# Tuning a nanobody against PqqA binding protein

The target was PqqA binding protein, or possibly one domain of it. Its site was mostly helical, with an adjoining strand and loop residues, and mixed hydrophobic side chains with several acidic ones.

Target sequence: MAGPRHISVSEASRPVLPRHAKLKYDETREVWVILAPERVLAPDEIAVEVLQLCNGERSVGDVSDQLAAKYAAPREAILTDVIAMLQDLADKGFLTEAREKTS

Starting nanobody: EVQLVESGGGVVQPGRSLRLSCAASGFLISLYTMHWVRQAPGKGLEWIGNINARGNTDYNPSLKSLVTISRDDSTNTLYLQMNSLRAEDTAIYYCARRKLGFNSRDFDYWGKGTLVTVSS

Predicted starting complex, target first:
């Protein structure tokens, strides 16, 4: 069955939400949520933007470059925080590495 | 380097108001959920409230009528307005940044704190 392999998030990673997790806009509360079996997660505004950019094709570095440019924010700070966030999400089982598509 | 520096503390008479500031550097405060927390002498940490990236605030129900959190994005500064101060509001006041991600009180950066003493 599932191997207990931790995904380790780095600047080169190309993460994506796994099939059992969905980023969805909650119209009633006017916020984004992550819907997963038996739980709902409430991401920060910036966390939503990070996850929207995590399409399996962008590296974490690419995501961080885009956010830093968009907000005129320090890239290093964005990158450090994005890695930490994505690692936390991966540890909870709500992130996977797209590079590992079966060829 | 991420830093948070509180200021505006001091001695104030009961019934007065006080505004604390938290100057942030190394990141844009408008992108994160920022919190105010206090610690009275000999007591544990008490959460005051937060402001998220959208500008929505949430407060400790016991303090909600007495405090207001705001921020000024142009100066990258977080504020805590406190009204009708009482002796029990004597504490060290900290600003803290919530770790990017999800609704939790997992804080990754703290300020050094600013002391407020409410005394006659």
């Amino acid at each position: 069955m599932a191997g207990p392999r931790h995904i380790s998030v780095s600047e080169a990673s190309r993460p994506v939400l796994p099939r059992h997790a969905k980023l969805k806009y909650d119209e009633t509360r006017e916020v984004w949520v992550i819907l997963a079996p038996e739980r709902v997660l409430a991401p920060d505004e910036i966390a939503v933007e990070v996850l929207q950019l995590c399409n399996g094709e962008r590296s974490v570095g690419d995501v961080s470059d885009q956010l830093a440019a968009k907000y005129a924010a320090p890239r290093e700070a964005i990158l450090t925080d994005v890695i930490a966030m994505l690692q936390d999400l991966a540890d909870k089982g709500f992130l996977t590495e797209a590079r590992e598509k079966t060829s | 380097e991420v830093q948070l520096v509180e200021s505006g503390g001091g001695v104030v008479q009961p019934g007065r108001s006080l505004r604390l500031s938290c100057a942030a550097s190394g990141f844009l405060i408008s992108l994160y959920t920022m919190h105010w927390v206090r610690q009275a002498p000999g007591k544990g940490l008490e959460w005051i409230g937060n402001i998220n990236a959208r500008g929505n605030t949430d407060y400790n129900p016991s303090l909600k009528s007495l405090v207001t959190i705001s921020r000024d994005d142009s100066t990258n500064t977080l504020y805590l307005q406190m009204n009708s101060l009482r002796a029990e509001d004597t504490a060290i006041y900290y600003c803290a940044r919530r770790k990017l991600g999800f609704n939790s009180r997992d804080f990754d950066y703290w300020g050094k704190g600013t002391l407020v003493t409410v005394s006659s």

All structures and outcomes here were computed, and none was measured. Numbering is sequential along each chain, with no antibody scheme applied.

In the starting model, the binder's CDR1 lay against target Tyr71 and Asp81, CDR2 met Glu45, and CDR3 followed target residues 41 to 44 and the neighboring helices. Each step was compared with the parent sequence, meaning the best design up to that point.

## Step 1: L100F

With L100F, the binder's predicted hold on the target loosened. Binder Leu100 in CDR3 had nestled among target Ile46, Ala47, Asp81, Val82 and Met85. Phenylalanine reached Val50 but lost Ala47, suggesting that a flat ring fitted this largely hydrophobic pocket less well. Leucine stayed.

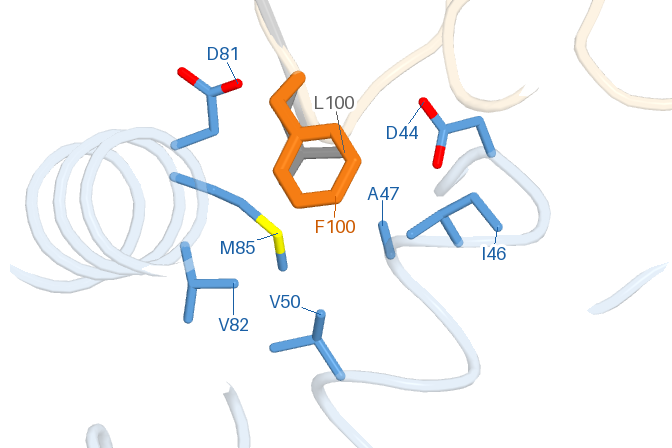
L100F near target Ile46, Ala47, Val50 and Met85, with the old side chain gray, the new one orange and target residues blue. Throughout, dashed lines are the polar contacts of just the one model drawn; only those that persist from model to model count as bonds in the text.

## Step 2: Y32H/A53V

Y32H/A53V was evaluated for its effect on binding, and the computed call was neutral. In CDR1, histidine gave up tyrosine's hydrogen bond and packing with target Asp81. In CDR2, valine only grazed target Glu45, where alanine had packed. Binder Phe102 meanwhile traded target Ala42 for Met85. Neither swap was kept.

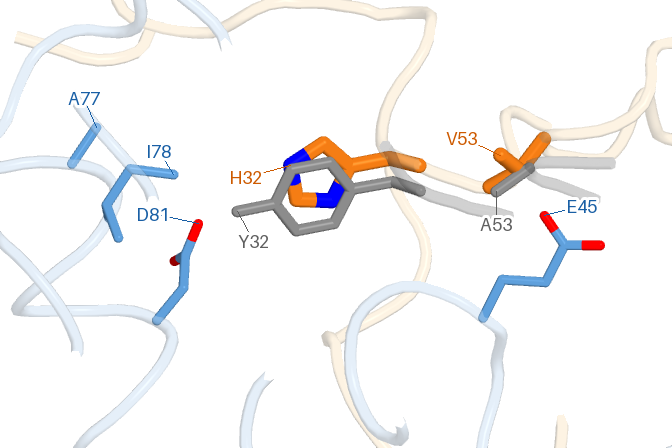
Y32H/A53V with target Glu45, Ile78 and Asp81.

## Step 3: K99R/F102L

K99R/F102L was worth a look, because it improved predicted binding. Binder Lys99 had merely brushed target Asp44, whereas arginine formed a salt bridge with Asp88, despite the target's positive Lys92 nearby. Binder Leu102 kept phenylalanine's contacts with target Leu41, Pro43 and Leu89 but shed Ile34 and Ala42. Target Glu45 gained a hydrogen bond from binder Asn52 and lost its salt bridge to Arg54. Either CDR3 swap could have helped, and both entered the parent sequence.

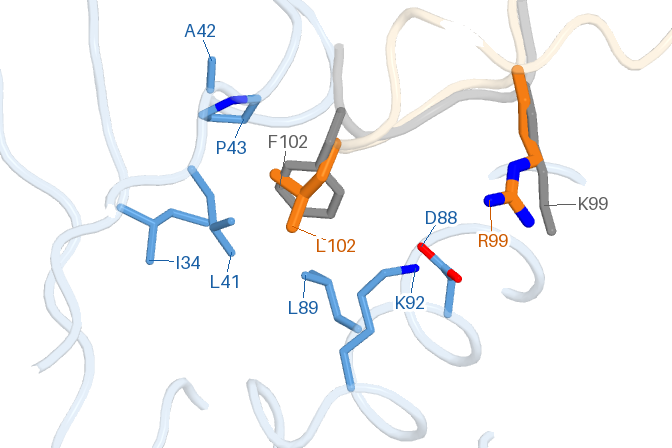
K99R/F102L with target Leu41, Pro43, Asp88, Leu89 and Lys92.

## Step 4: N52D/R105M

With N52D/R105M, the modelled hold was essentially unchanged. Aspartate in CDR2 lost Asn52's hydrogen bond to target Glu45, plausibly because the two acids repelled each other. CDR3 position 105 made no lasting contact before or after. The parent sequence stood.

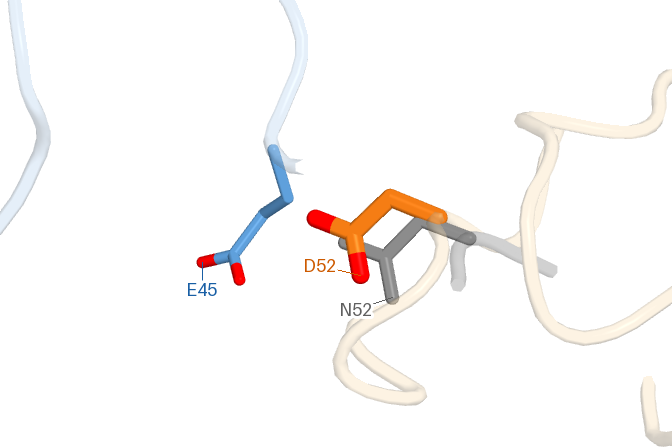
N52D with target Glu45.

## Step 5: L31V/Y32V

L31V/Y32V was assessed for binding, and the prediction was strongly unfavorable. Binder Leu31 had rested on target Ile46 and Tyr71, while Tyr32 hydrogen-bonded to Asp81. Valines may have been too short to bridge these gaps, but the variant could not be placed reliably, leaving its contacts unknown. It was dropped.

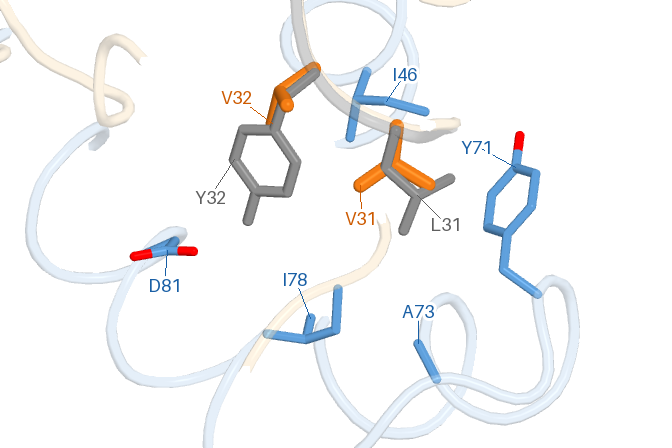
L31V/Y32V laid onto the parent's pose, with target Ile46, Tyr71 and Asp81.

## Step 6: T33L/L102D

T33L/L102D deserved a look, because it severely impaired predicted binding. CDR1's Thr33 had scarcely reached target Glu45, but binder Leu102 had covered Leu41, Pro43 and Leu89. No dependable pose emerged. Burying a charge on that hydrophobic patch was a likely cost, although T33L may have contributed. Both were discarded.

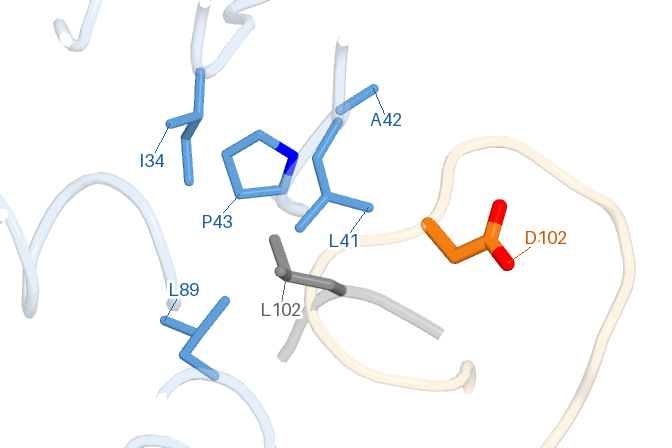
L102D with target Leu41, Pro43 and Leu89.

## Step 7: L100Y

With L100Y, the predicted hold loosened sharply, and the binder's placement became uncertain. The pocket around target Ile46, Val82 and Met85 had now disfavored both aromatic replacements for binder Leu100. Tyrosine's polar hydroxyl probably compounded the ring's awkward fit. Leucine was retained.

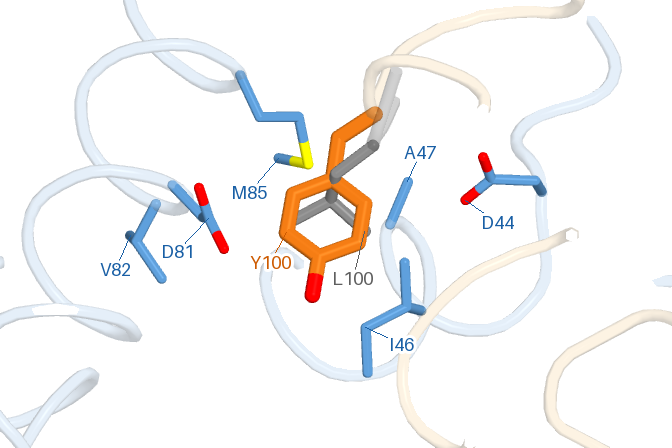
L100Y with target Ile46, Val82 and Met85.

## Step 8: T33S/R98Q

T33S/R98Q was evaluated for binding, and the computed call was favorable. Binder Ser33 lost threonine's faint contact with target Glu45. In CDR3, Arg98's original salt bridge to target Asp44 had already faded, and glutamine was similarly peripheral. The benefit may have been indirect, since binder Asn103 gained packing on Asp44 and a hydrogen bond to the backbone of target Pro43. Both swaps were carried forward.

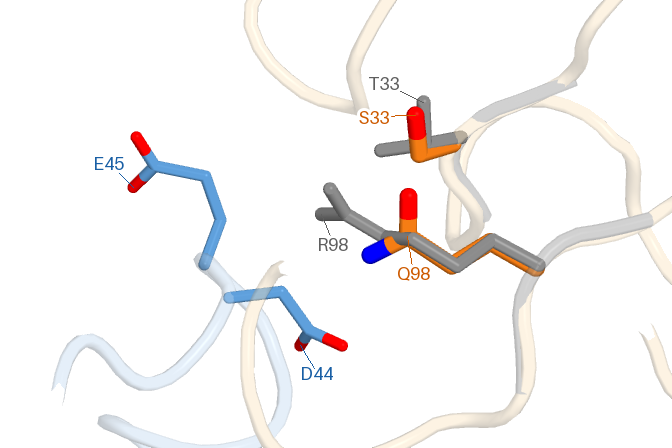
T33S/R98Q with target Asp44 and Glu45.

## Step 9: R54K/L102K

R54K/L102K merited attention, because it greatly weakened predicted binding, leaving no trustworthy pose. Binder Arg54 had leaned on target Glu45, and Leu102 on Leu41, Pro43, Leu89 and Lys92. Together with step 6, this suggested that the patch tolerated neither charge at position 102, though neither was tested alone. The pair was rejected.

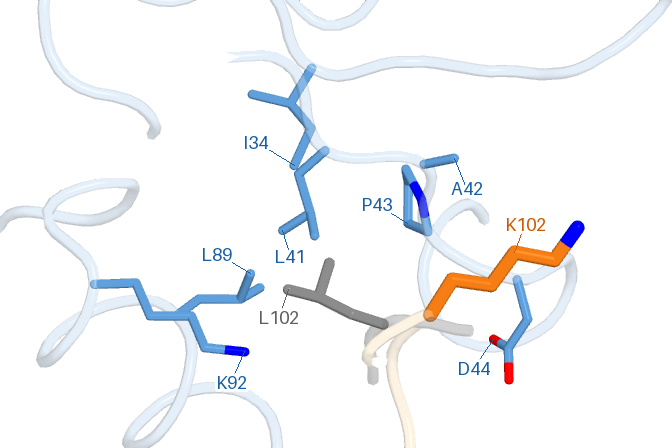
L102K with target Leu41, Pro43, Leu89 and Lys92.

## Step 10: R99K/L102F

With R99K/L102F, the modelled hold became far looser. Binder position 99 only skimmed target Asp44 with either residue, as the Asp88 salt bridge was absent from this parent's model. Phe102 regained target Ile34 and Ala42 but lost Lys92, and binder Asn103 lost its new contacts. The ring may have displaced its neighbor. This reversal of step 3 was not kept.

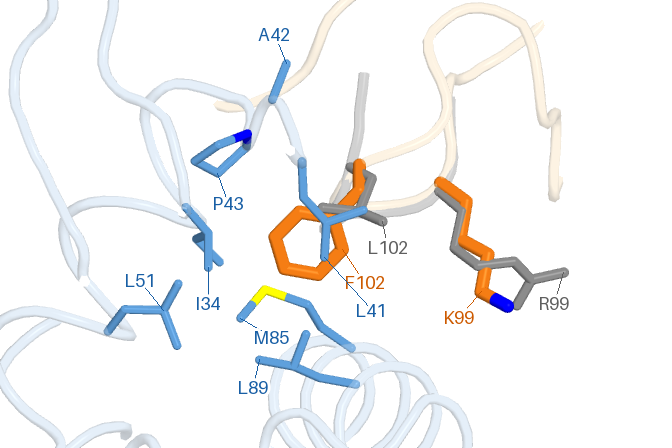
R99K/L102F with target Ile34, Leu41, Ala42, Pro43 and Leu89.

## Step 11: L31W/N103Y

L31W/N103Y was examined for binding, and the prediction was unfavorable. Binder Trp31 spread beyond target Ile46 and Tyr71 to Leu67, Ile78, Asp81 and Val82. Tyr103 kept the backbone bond to target Ala42 but lost asparagine's other contacts. Binder Arg97 also lost its salt bridge to Asp81, and Leu100 some packing. The wider CDR1 contact apparently could not offset these losses, and the parent sequence remained.

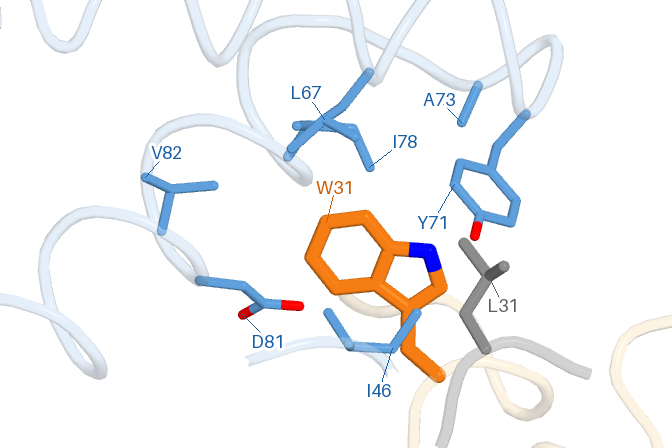
L31W with target Ile46, Leu67, Tyr71 and Ile78.

## Step 12: Y32H

Y32H was worth a look, because it strengthened predicted binding. Histidine again surrendered the hydrogen bond to target Asp81, while binder Arg99 recovered its packing and salt bridge with Asp88, a possible indirect benefit. In step 2, either A53V or the different parent, which lacked Arg99, could have explained the neutral result. His32 joined the parent sequence.

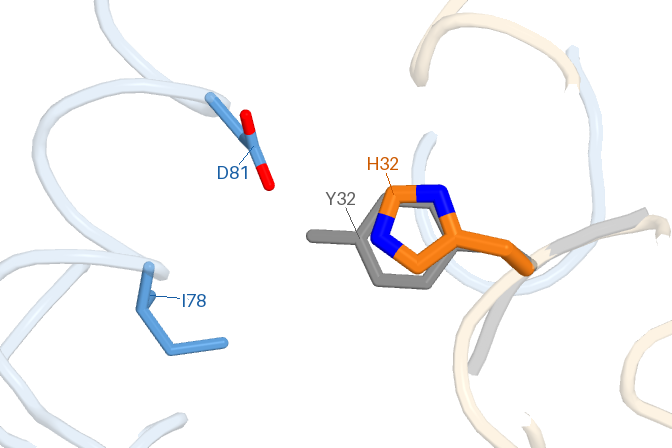
Y32H with target Ile78 and Asp81.

## Step 13: G101S

With G101S, the computed hold loosened greatly. CDR3's Gly101 had hydrogen-bonded to target Asp44 through its backbone, and serine preserved only the backbone-to-backbone link. Binder Asn103 gained target Leu41, but Leu100 lost Ala47 and Val82, and Leu102 lost Lys92. Even a small side chain seemed to crowd this close approach, so glycine stayed.

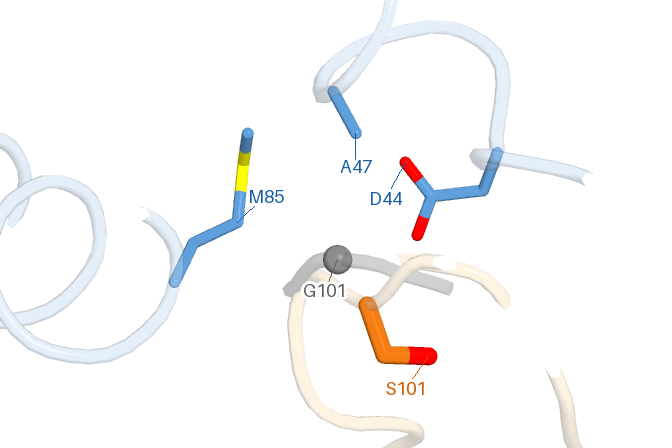
G101S with target Asp44, Ala47 and Met85.

## Step 14: G26T

G26T was evaluated for binding, and the predicted effect was neutral. This CDR1 position sat at the rim, where glycine grazed target Ala77 and threonine also brushed Pro74. Binder Leu102 lost target Lys92 at little apparent cost. The swap was not adopted.

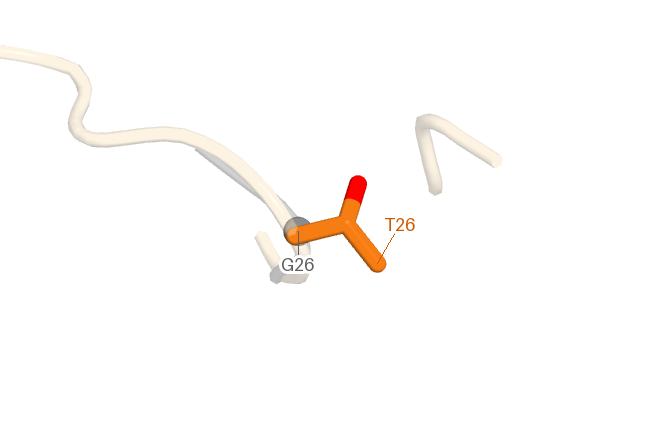
G26T, with no target residue near enough to draw.

## Step 15: G26F/G101N

G26F/G101N deserved attention, because it badly impaired modelled binding. Binder Phe26 stayed marginal to target Ala77. Asn101 lost glycine's bonds to target Asp44, binder Asn103 lost its backbone bond to Ala42, and Leu100 and Leu102 lost some packing. Steps 13 and 14 pointed to position 101 as the likelier cause. Both swaps were dropped.

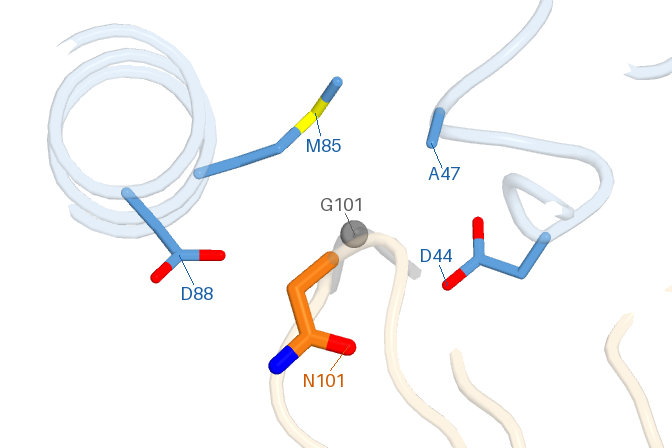
G101N with target Asp44, Ala47, Met85 and Asp88.

## Step 16: A53Y/Q98K

With A53Y/Q98K, the predicted hold weakened drastically. Both binder positions had been peripheral. Tyr53 now pressed against target Glu45, Ile46 and Tyr71 and hydrogen-bonded to Glu49, while Lys98 formed a salt bridge with Asp44. However, binder Leu31, Arg54 and Arg99 lost their packing on Ile46, Glu45 and Asp88, respectively. New contacts may have displaced more useful ones, and the pair was discarded.

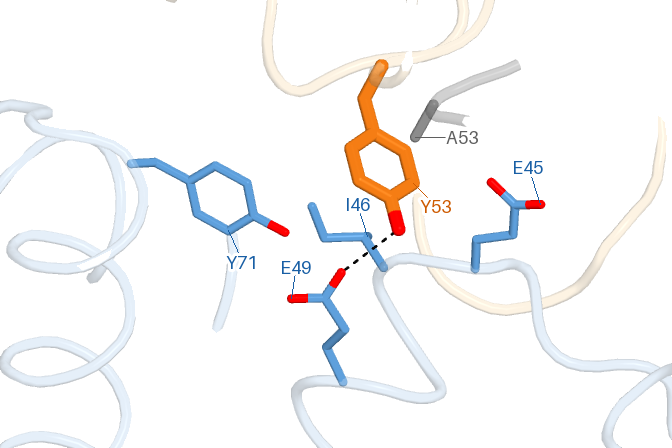
A53Y with target Glu45, Ile46, Glu49 and Tyr71.

## Step 17: R99K

R99K was assessed for binding, and the computed call was neutral. Lysine lost arginine's packing and salt bridge with target Asp88 and only brushed Asp44. That bridge therefore seemed dispensable, which pointed to position 102 in steps 3 and 10 and left step 12 poorly explained by contacts. Arginine remained.

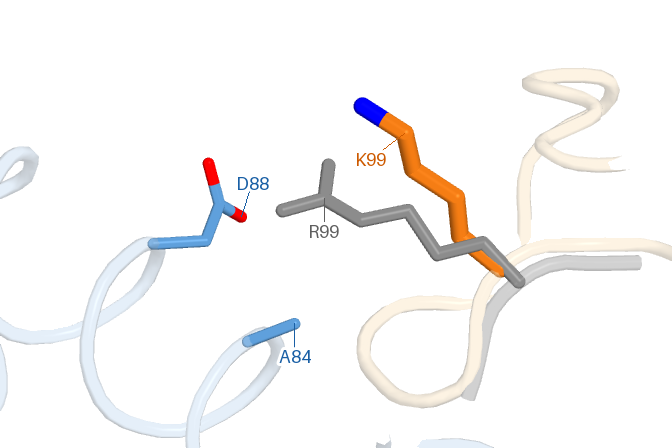
R99K with target Ala84 and Asp88.

## The resulting design

The best design was the parent sequence established in step 12, carrying Y32H/T33S/R98Q/K99R/F102L. It was predicted to bind far better than the start, with a confidently modelled interface.

Final nanobody: EVQLVESGGGVVQPGRSLRLSCAASGFLISLHSMHWVRQAPGKGLEWIGNINARGNTDYNPSLKSLVTISRDDSTNTLYLQMNSLRAEDTAIYYCARQRLGLNSRDFDYWGKGTLVTVSS

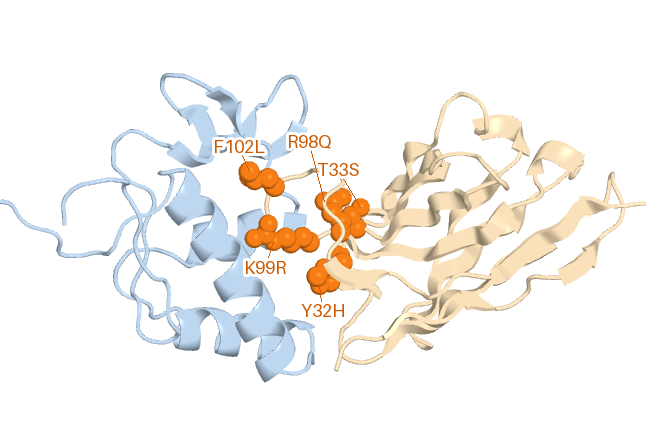
The whole final complex, with the target pale blue, the binder pale orange and side chains changed from the start as orange spheres.

## What this target wants from a binder

The predictions favored an interface carried by binder positions 100 to 103. Leu100 filled the pocket around target Ile46, Val82 and Met85, and Gly101 let the backbone approach Asp44. Leu102 covered target Leu41, Pro43 and Leu89, while Asn103 hydrogen-bonded to the backbone of Ala42 and Pro43.

Around that core, the favored binder kept hydrophobic Leu31 on target Ile46 and Tyr71, and paired Arg54 with Glu45 and Arg97 with Asp81. Histidine was preferred to tyrosine at binder position 32 in the later background, Ser33 and Gln98 helped as a pair, and position 99 accepted arginine or lysine.

The predictions argued against aromatic rings at binder position 100 and against replacing Gly101. On the weaker evidence of paired swaps, they also disfavored charge or phenylalanine at 102, valines at 31 and 32, and bulky additions that gained contacts at the expense of established ones.